# Mutating a minibinder against a DUF5318 protein

The target is a DUF5318 domain-containing protein from Actinomycetota.

Target sequence: MPYHPGLASEDAEAGFGEVDYRLQRRRLLRDIERGIVNRDEACEIHPELLRVARNAAPHMGGSCPLCNEDELRLVAYVFGPRLGPGGKCVVSDHELQRIGRRQGHFVSYEVEVCTKCRWNYLLRRYPLH

Starting binder: NEESEEEAEIIVISILFKQLRLPIKSPKYYLILIFILKGIGNDDTEKIIEIVDKLLAIIDKQQ

Predicted starting complex, target first:
């Protein structure tokens, strides 16, 4: 059964695989609004992440917190045995589930990307089961 | 090739440094990177140091 971090986080072995950055996200957005953090710096993005988000990643729903456009995409980076030392970029839920059924410890890093303004943020880190 | 194989780690780590607003060249960088990389199954200290050096080089280019 796939792990659902929001539903199972109280039951999971604490802290080993799940980190949720939603509180830090709220603080960062507040600091951008107040001018403490430069908006252009928050939208700096690795070229490969932007390419994947634009060309392959699915819509994740909801509006970009900076530009309010419905352009948020979801990109996962998965690490674990037999995926290579640098990990694997995954944009398909089917592929993510297939990796999670394999033997070994796999962890997914879930990144949101706005293809309009280039906002990008790591939402959470969670194990695949 | 080798650069594409390590790209996912560099992407994730660079996002974390940016979003957590970590100071560049702080000794705390090494502790945080070790924690992150330990969670992705890397336990080779020399590999961790190499990744930190690559991340610092990327951060320097962004400035």
């Amino acid at each position: 059964m796939p792990y659902h971090p929001g539903l199972a986080s109280e039951d999971a072995e604490a802290g080993f695989g799940e980190v949720d950055y939603r509180l830090q996200r709220r603080r960062l957005l507040r600091d951008i609004e107040r001018g403490i953090v430069n908006r252009d710096e928050a939208c700096e993005i690795h070229p490969e992440l932007l390419r994947v988000a634009r060309n392959a990643a699915p819509h994740m729903g909801g509006s970009c917190p900076l530009c309010n456009e419905d352009e948020l995409r979801l990109v996962a980076y998965v690490f674990g045995p037999r995926l290579g030392p640098g990990g694997k970029c995954v944009v398909s839920d089917h592929e993510l589930q297939r990796i999670g059924r394999r033997q070994g410890h796999f962890v997914s890093y879930e990144v949101e990307v706005c293809t309009k303004c280039r906002w990008n943020y790591l939402l959470r880190r969670y194990p695949l089961h | 090739n080798e650069e594409s194989e390590e790209e996912a780690e560099i992407i994730v780590i660079s996002i974390l440094f940016k979003q957590l607003r970590l100071p560049i060249k702080s000794p705390k960088y090494y502790l945080i990177l070790i924690f992150i990389l330990k969670g992705i199954g890397n336990d080779d200290t020399e590999k961790i140091i190499e990744i930190v050096d690559k991340l610092l080089a990327i951060i320097d280019k962004q400035q």

All structures and outcomes here are computed predictions, not measurements.

## Q19E/I36T/I40L

Binder Q19 rests on target Y121 and L122 and hydrogen-bonds to the L122 backbone. I36 grazes target Y109, and I40 contacts target V107 and Y109. The prediction flags a large affinity loss, with no reliable pose. One possible cause is that glutamate cannot donate a hydrogen bond as glutamine can.

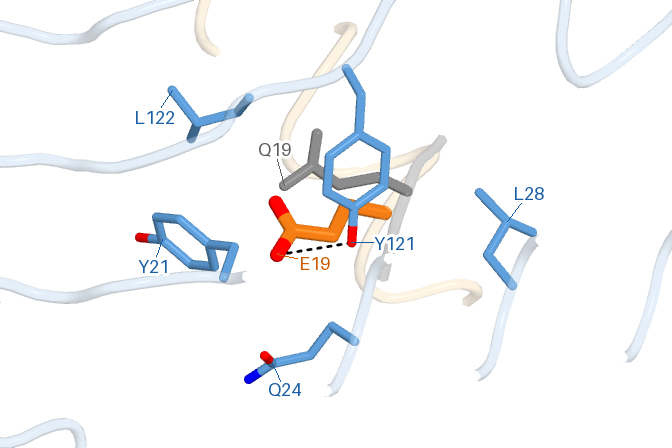
Q19E near target Y121 and L122, with the old side chain gray, the new one orange and target residues blue. Only one of the repeated predictions is pictured each time, with dashes for its possible hydrogen bonds; the text goes by what most predictions agree on, which may be fewer bonds.

## E7Y/L20W/G39Y

Binder E7 lies against target H46 and the like-charged E48, L20 brushes target Y21 and Q24, and G39 has no steady contact. As far as predicted binding goes, the combination is detrimental. The binder cannot be placed confidently, perhaps because the added aromatics are too bulky.

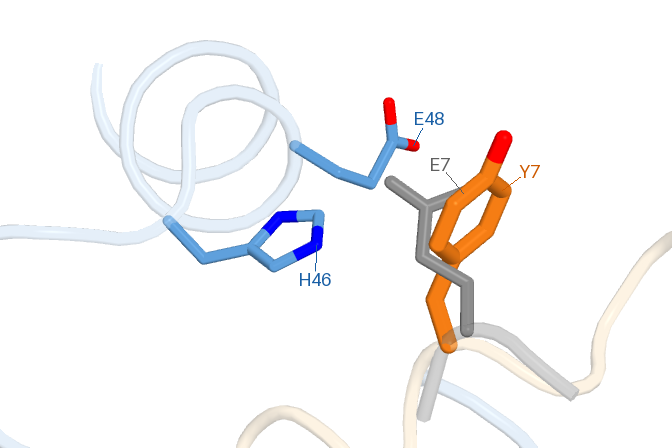
E7Y beside target H46 and E48.

## K18R/L20V

Binder K18 hydrogen-bonds to target N120 and the backbone of A42 and E44, while L20 is peripheral. This variant is a weaker predicted hit than the working design, and its pose is uncertain. Arginine keeps the charge, but its broad tip may not fit where lysine's does.

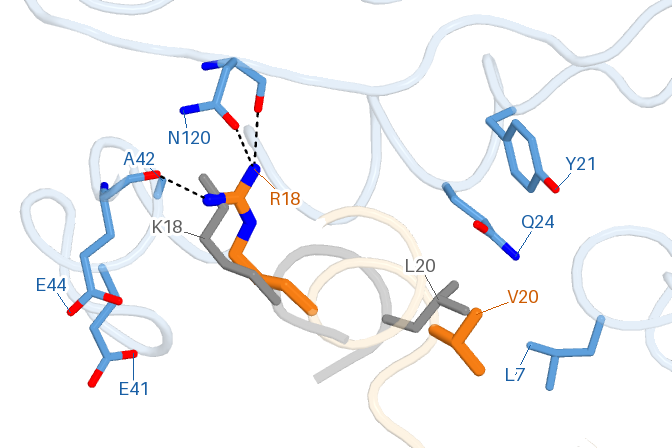
K18R/L20V with target Y21, Q24, A42, E44 and N120.

## Q19V/E46D

Binder Q19 bonds to the backbone of target L122, and E46, in helix 3, has no stable partner. With these mutations, the modelled complex is tighter, and the variant becomes the working design.

V19 gives up the hydrogen bond but nestles against target Y21, Y121 and L122. Binder K18 gains contact with target L28 and Y121, and binder R21 with L28. Since D46 only grazes target A12, the likelier explanation is valine's fit to a hydrophobic patch, though neither mutation is tested alone.

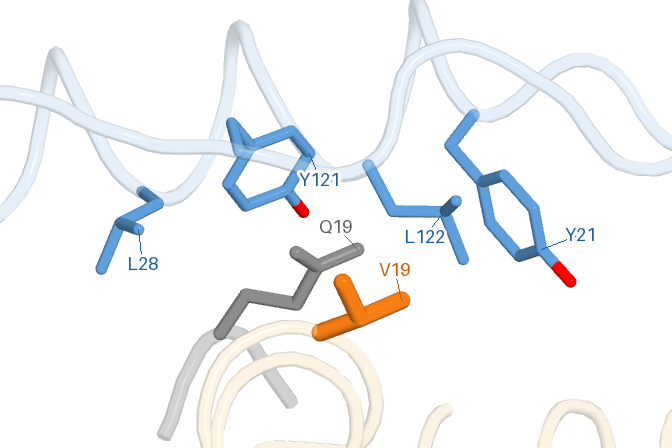
Q19V among target Y21, L28, Y121 and L122.

## E5R/I48M/Q63R

Binder E5 and I48 make no lasting contact, and Q63 just reaches target R27. In this binder, the mutations have essentially no predicted effect on binding, and they are not kept. The pose shifts and R5 meets target G86, an edge contact that seems to add little.

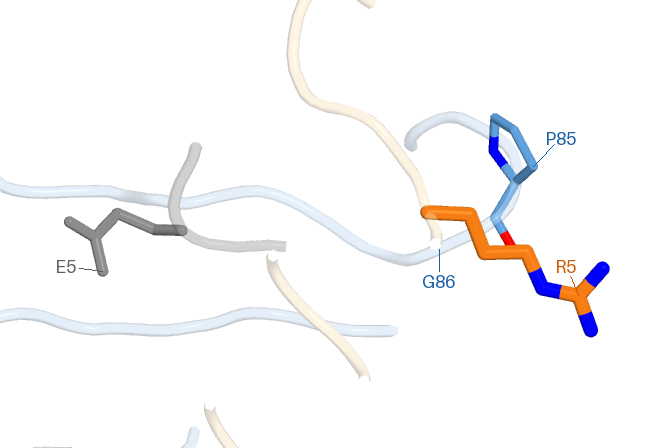
E5R near target P85 and G86, with the old binder laid onto the new pose.

## E7K/A8I/V12L

In helix 1, E7 touches target H46, A8 faces target Y77 and G87, and V12 sits among target Y77, F79 and Y109. A large predicted affinity loss is flagged, and no dependable pose emerges. Larger side chains at 8 and 12 may hold the helix off this aromatic surface.

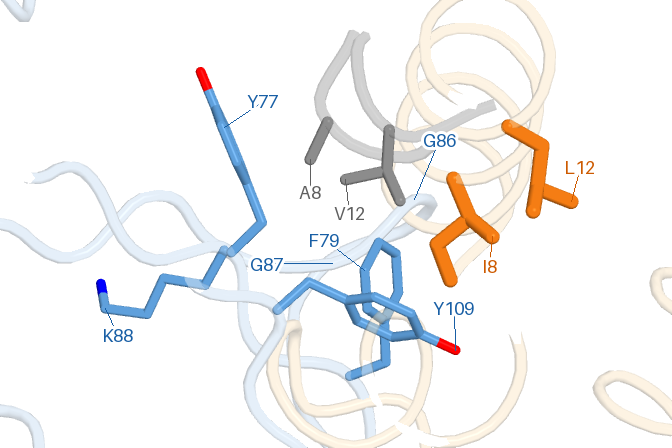
A8I/V12L near target Y77, F79, G87 and Y109, with the variant laid onto the earlier pose.

## E6Y/E9D/I15Q

Binder E6 skims target P85 and G86, E9 shares a backbone hydrogen bond with G86, and I15 lies on target V111, Y121 and L122. For predicted binding, this set is highly beneficial, and it joins Q19V/E46D in the working design.

In a shifted pose, Y6 covers target P85 and G86, while D9 contacts target F79 and bonds to the G87 backbone. Q15 keeps isoleucine's neighbors and adds hydrogen bonds to target N120 and the L122 backbone. Glutamine plausibly suits a site that mixes hydrophobic side chains with polar groups, and tyrosine rings often lie well against proline. Their separate contributions are unknown.

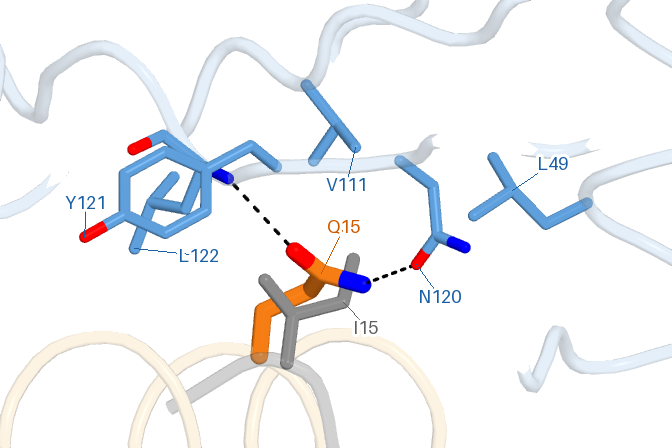
I15Q among target V111, N120, Y121 and L122.

## P23K/E50Q

Neither P23, in a binder loop, nor E50, in helix 3, steadily touches the target. The variant is a much weaker predicted hit than the working design. The pose moves, Q50 brushes target G15, F16 and R125, and binder L37 and I40 lose contacts on the target's F79, V107 and Y109 patch. Proline may have braced the loop that positions helix 2.

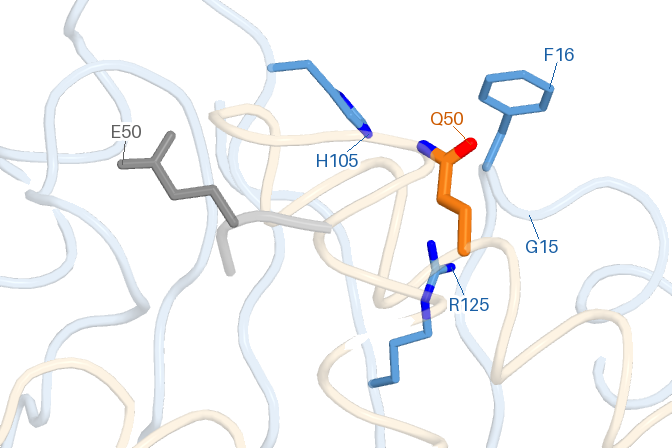
E50Q near target G15, F16 and R125, with the old binder laid onto the new pose.

## A8N/T45I/E50Q

Binder A8 tucks against target Y77 and G87, while T45 and E50 lie off the interface. With these mutations, the computed complex is far weaker. In a shifted pose, N8 retains only Y77, and binder D9 loses its bond to target G87. Asparagine may be too large to sit beside that loop.

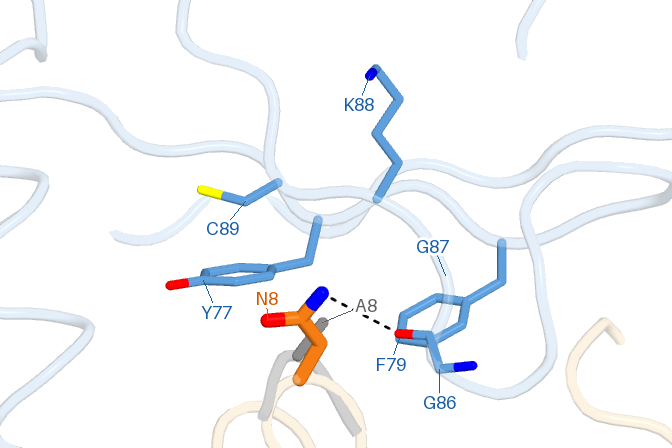
A8N near target Y77, F79 and G87.

## I11Y/I40V

Binder I11 fits against target H46, L49 and Y77, and I40 against target F79, H105 and V107. Together the mutations are predicted to impair binding severely, leaving no trustworthy pose. Tyrosine may overfill its site, while valine offers less hydrophobic surface.

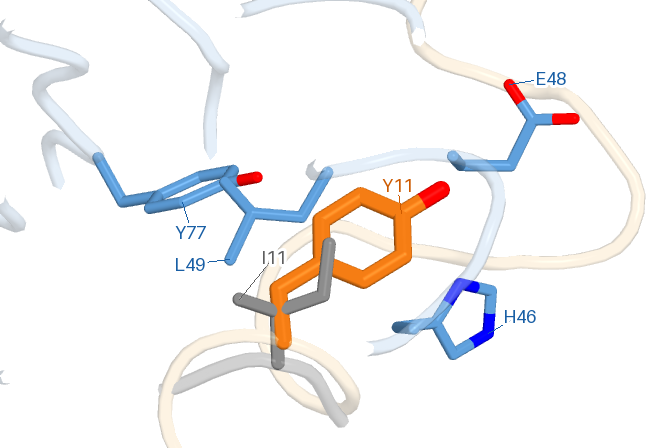
I11Y among target H46, E48, L49 and Y77.

## I11L/K18T/L37V

Binder I11 contacts target H46, L49 and Y77, K18 bonds to target A42 and N120, and L37 leans on target F79 and Y109. The flag here is a large predicted drop in affinity, with the pose unresolved. Threonine is probably too short for lysine's hydrogen bonds, and the aliphatic swaps could also loosen the fit.

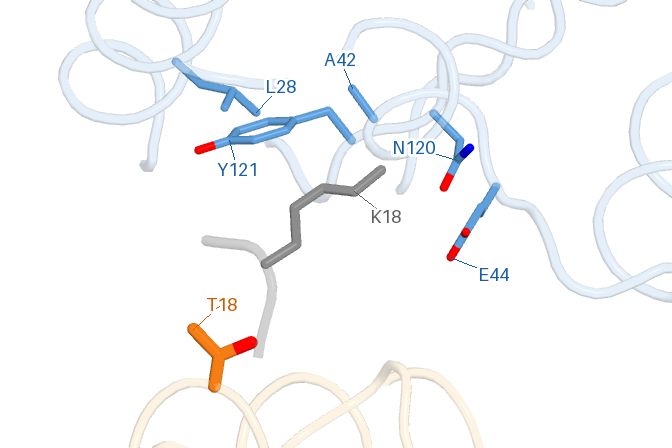
K18T near target A42, N120 and Y121, with the variant laid onto the earlier pose.

## L20Y/T45I

Binder L20 and T45 have no consistent target partners. As far as modelled binding goes, the pair is very detrimental. Y20 grazes target Y21 and Q24, I45 reaches target F79, and binder I40 leaves target V107. The new contacts may draw the binder into a poorer pose.

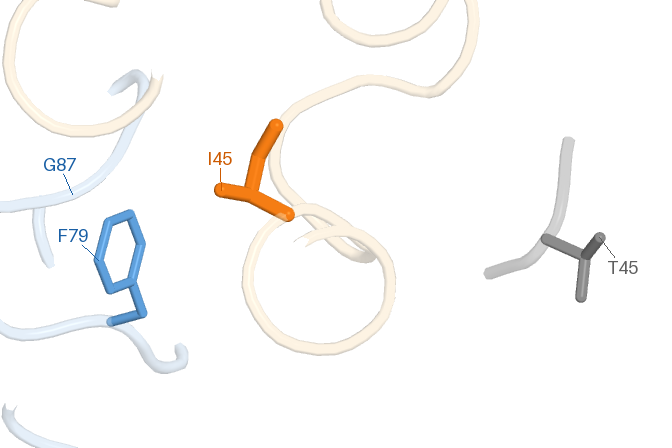
T45I near target F79 and G87, with the old binder laid onto the new pose.

## E7N/D9L

Binder E7 sits against the like-charged target E48, and D9 touches target F79 and bonds to the G87 backbone. This binder is a far weaker predicted hit than the working design. N7 contacts target H46 and E48, while L9 keeps F79 but loses the hydrogen bond. That loss may outweigh any relief from charge repulsion.

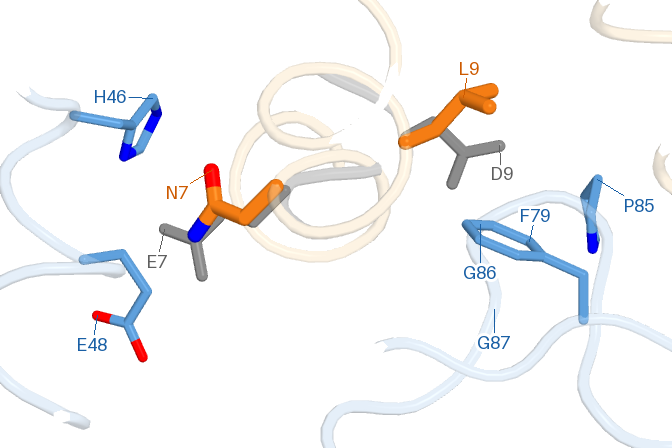
E7N/D9L with target H46, E48, F79 and G87.

## V12I/I34M

Binder V12 meets target Y77, F79 and Y109, and I34 has no regular contact. Once both are mutated, the predicted complex is much weaker. I12 keeps the same partners, but binder Y6 loses target G86 and D9 loses its bond to target G87. Even slightly more bulk at 12 may disturb the helix's grip on that loop, though M34 could also contribute.

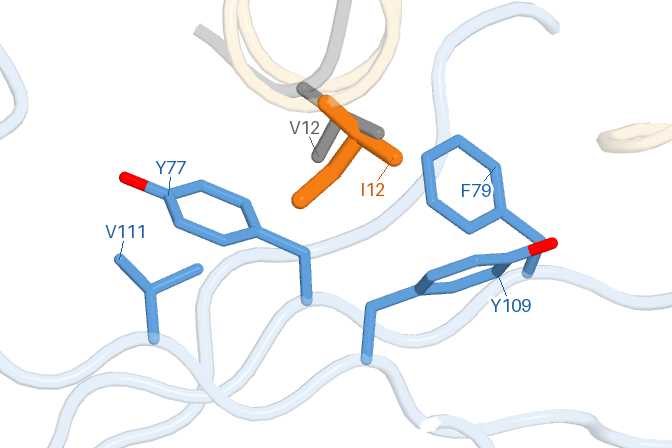
V12I against target Y77, F79 and Y109.

## D9P/V12I/Q15N

Binder D9 bonds to target G87, V12 occupies the aromatic patch, and Q15 bonds to target N120 and L122. These mutations greatly impair modelled binding. The pose shifts, I12 keeps its neighbors, and P9 lacks the G87 bond. N15 retains its hydrogen bonds but loses target V111 and Y121, suggesting that glutamine's length matters. Proline may also distort helix 1.

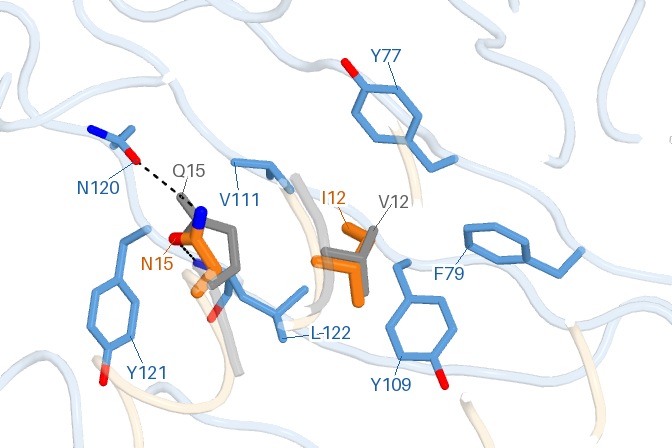
V12I/Q15N with target Y77, F79, V111, N120 and L122.

## E7K/A8V

Binder E7 adjoins target E48, and A8 adjoins target Y77 and G87. The prediction flags a steep affinity loss. K7 contacts target H46 and E48, and V8 adds target F79 and G86, but the pose shifts and binder Y6 leaves target P85 and G86. Valine may act as a wedge, overriding any benefit from the charge reversal.

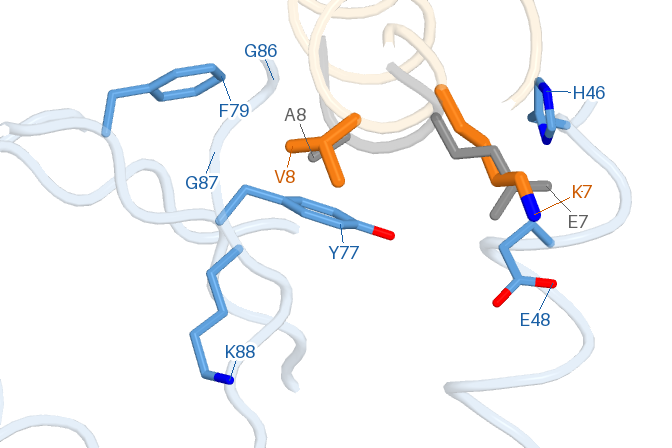
E7K/A8V with target H46, E48, Y77, F79 and G87.

## Y6H/A8S/D9S

Binder Y6, A8 and D9 all engage the target's P85–G87 loop. For expected binding, the trio is strongly detrimental. H6 keeps only target P85, S8 keeps only target Y77, and S9 bonds to target G86 instead of G87. Binder L37 also loses target F79 and Y109, so an altered hold on the loop may displace helix 2 as well.

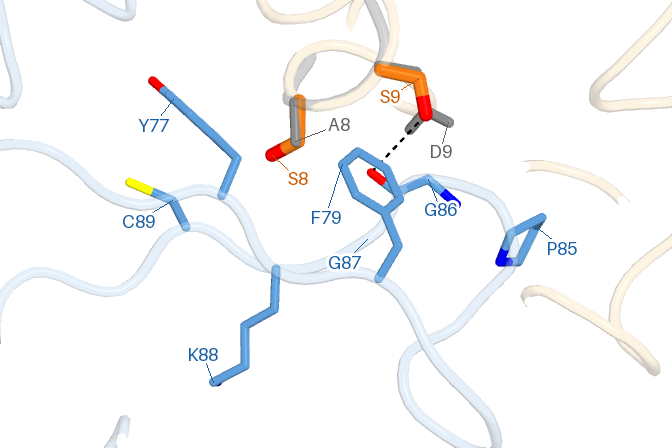
A8S/D9S near target Y77, F79, G86 and G87.

## The final design

The best design carries E6Y/E9D/I15Q/Q19V/E46D. It has a confidently modelled interface and is predicted to bind far better than the start.

Final binder: NEESEYEADIIVISQLFKVLRLPIKSPKYYLILIFILKGIGNDDTDKIIEIVDKLLAIIDKQQ

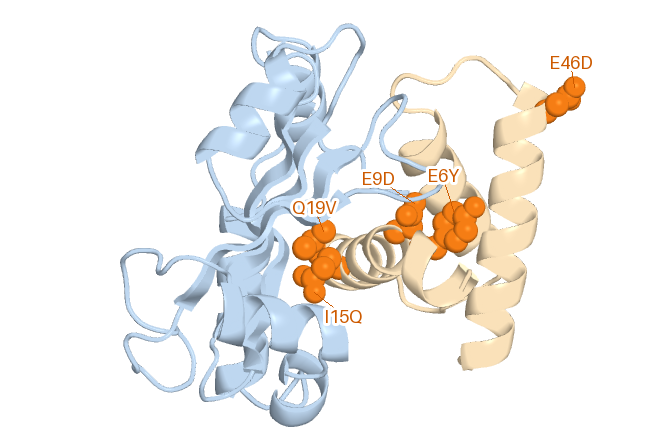
The final complex, with the target pale blue, the binder pale orange and mutated side chains as orange spheres.

## What the predictions favor

Because the mutations come in groups, preferences at single positions are inferences. Binder helix 1 carries most of the interface. Against the target's P85–G87 loop, the predictions favor tyrosine at 6, a small alanine at 8 and a backbone-bonding aspartate at 9. Around target Y77, they favor the close aliphatic fit of I11 and V12.

Near target N120–L122, they favor a glutamine at 15 that both packs and hydrogen-bonds, a lysine at 18 that reaches backbone oxygens, and a small hydrophobic residue at 19. Beyond the helix, binder R21 forms a salt bridge with target D31, K38 bonds to the backbone of target P85, and the binder's hydrophobic L37 and I40 cover target F79, V107 and Y109.

The predictions argue against extra bulk at 8, 11 or 12, shorter side chains at 15 or 18, and replacing D9. Removing the like charge at 7 brings no predicted gain in any combination tried, and mutations outside the interface can be costly when the pose shifts with them.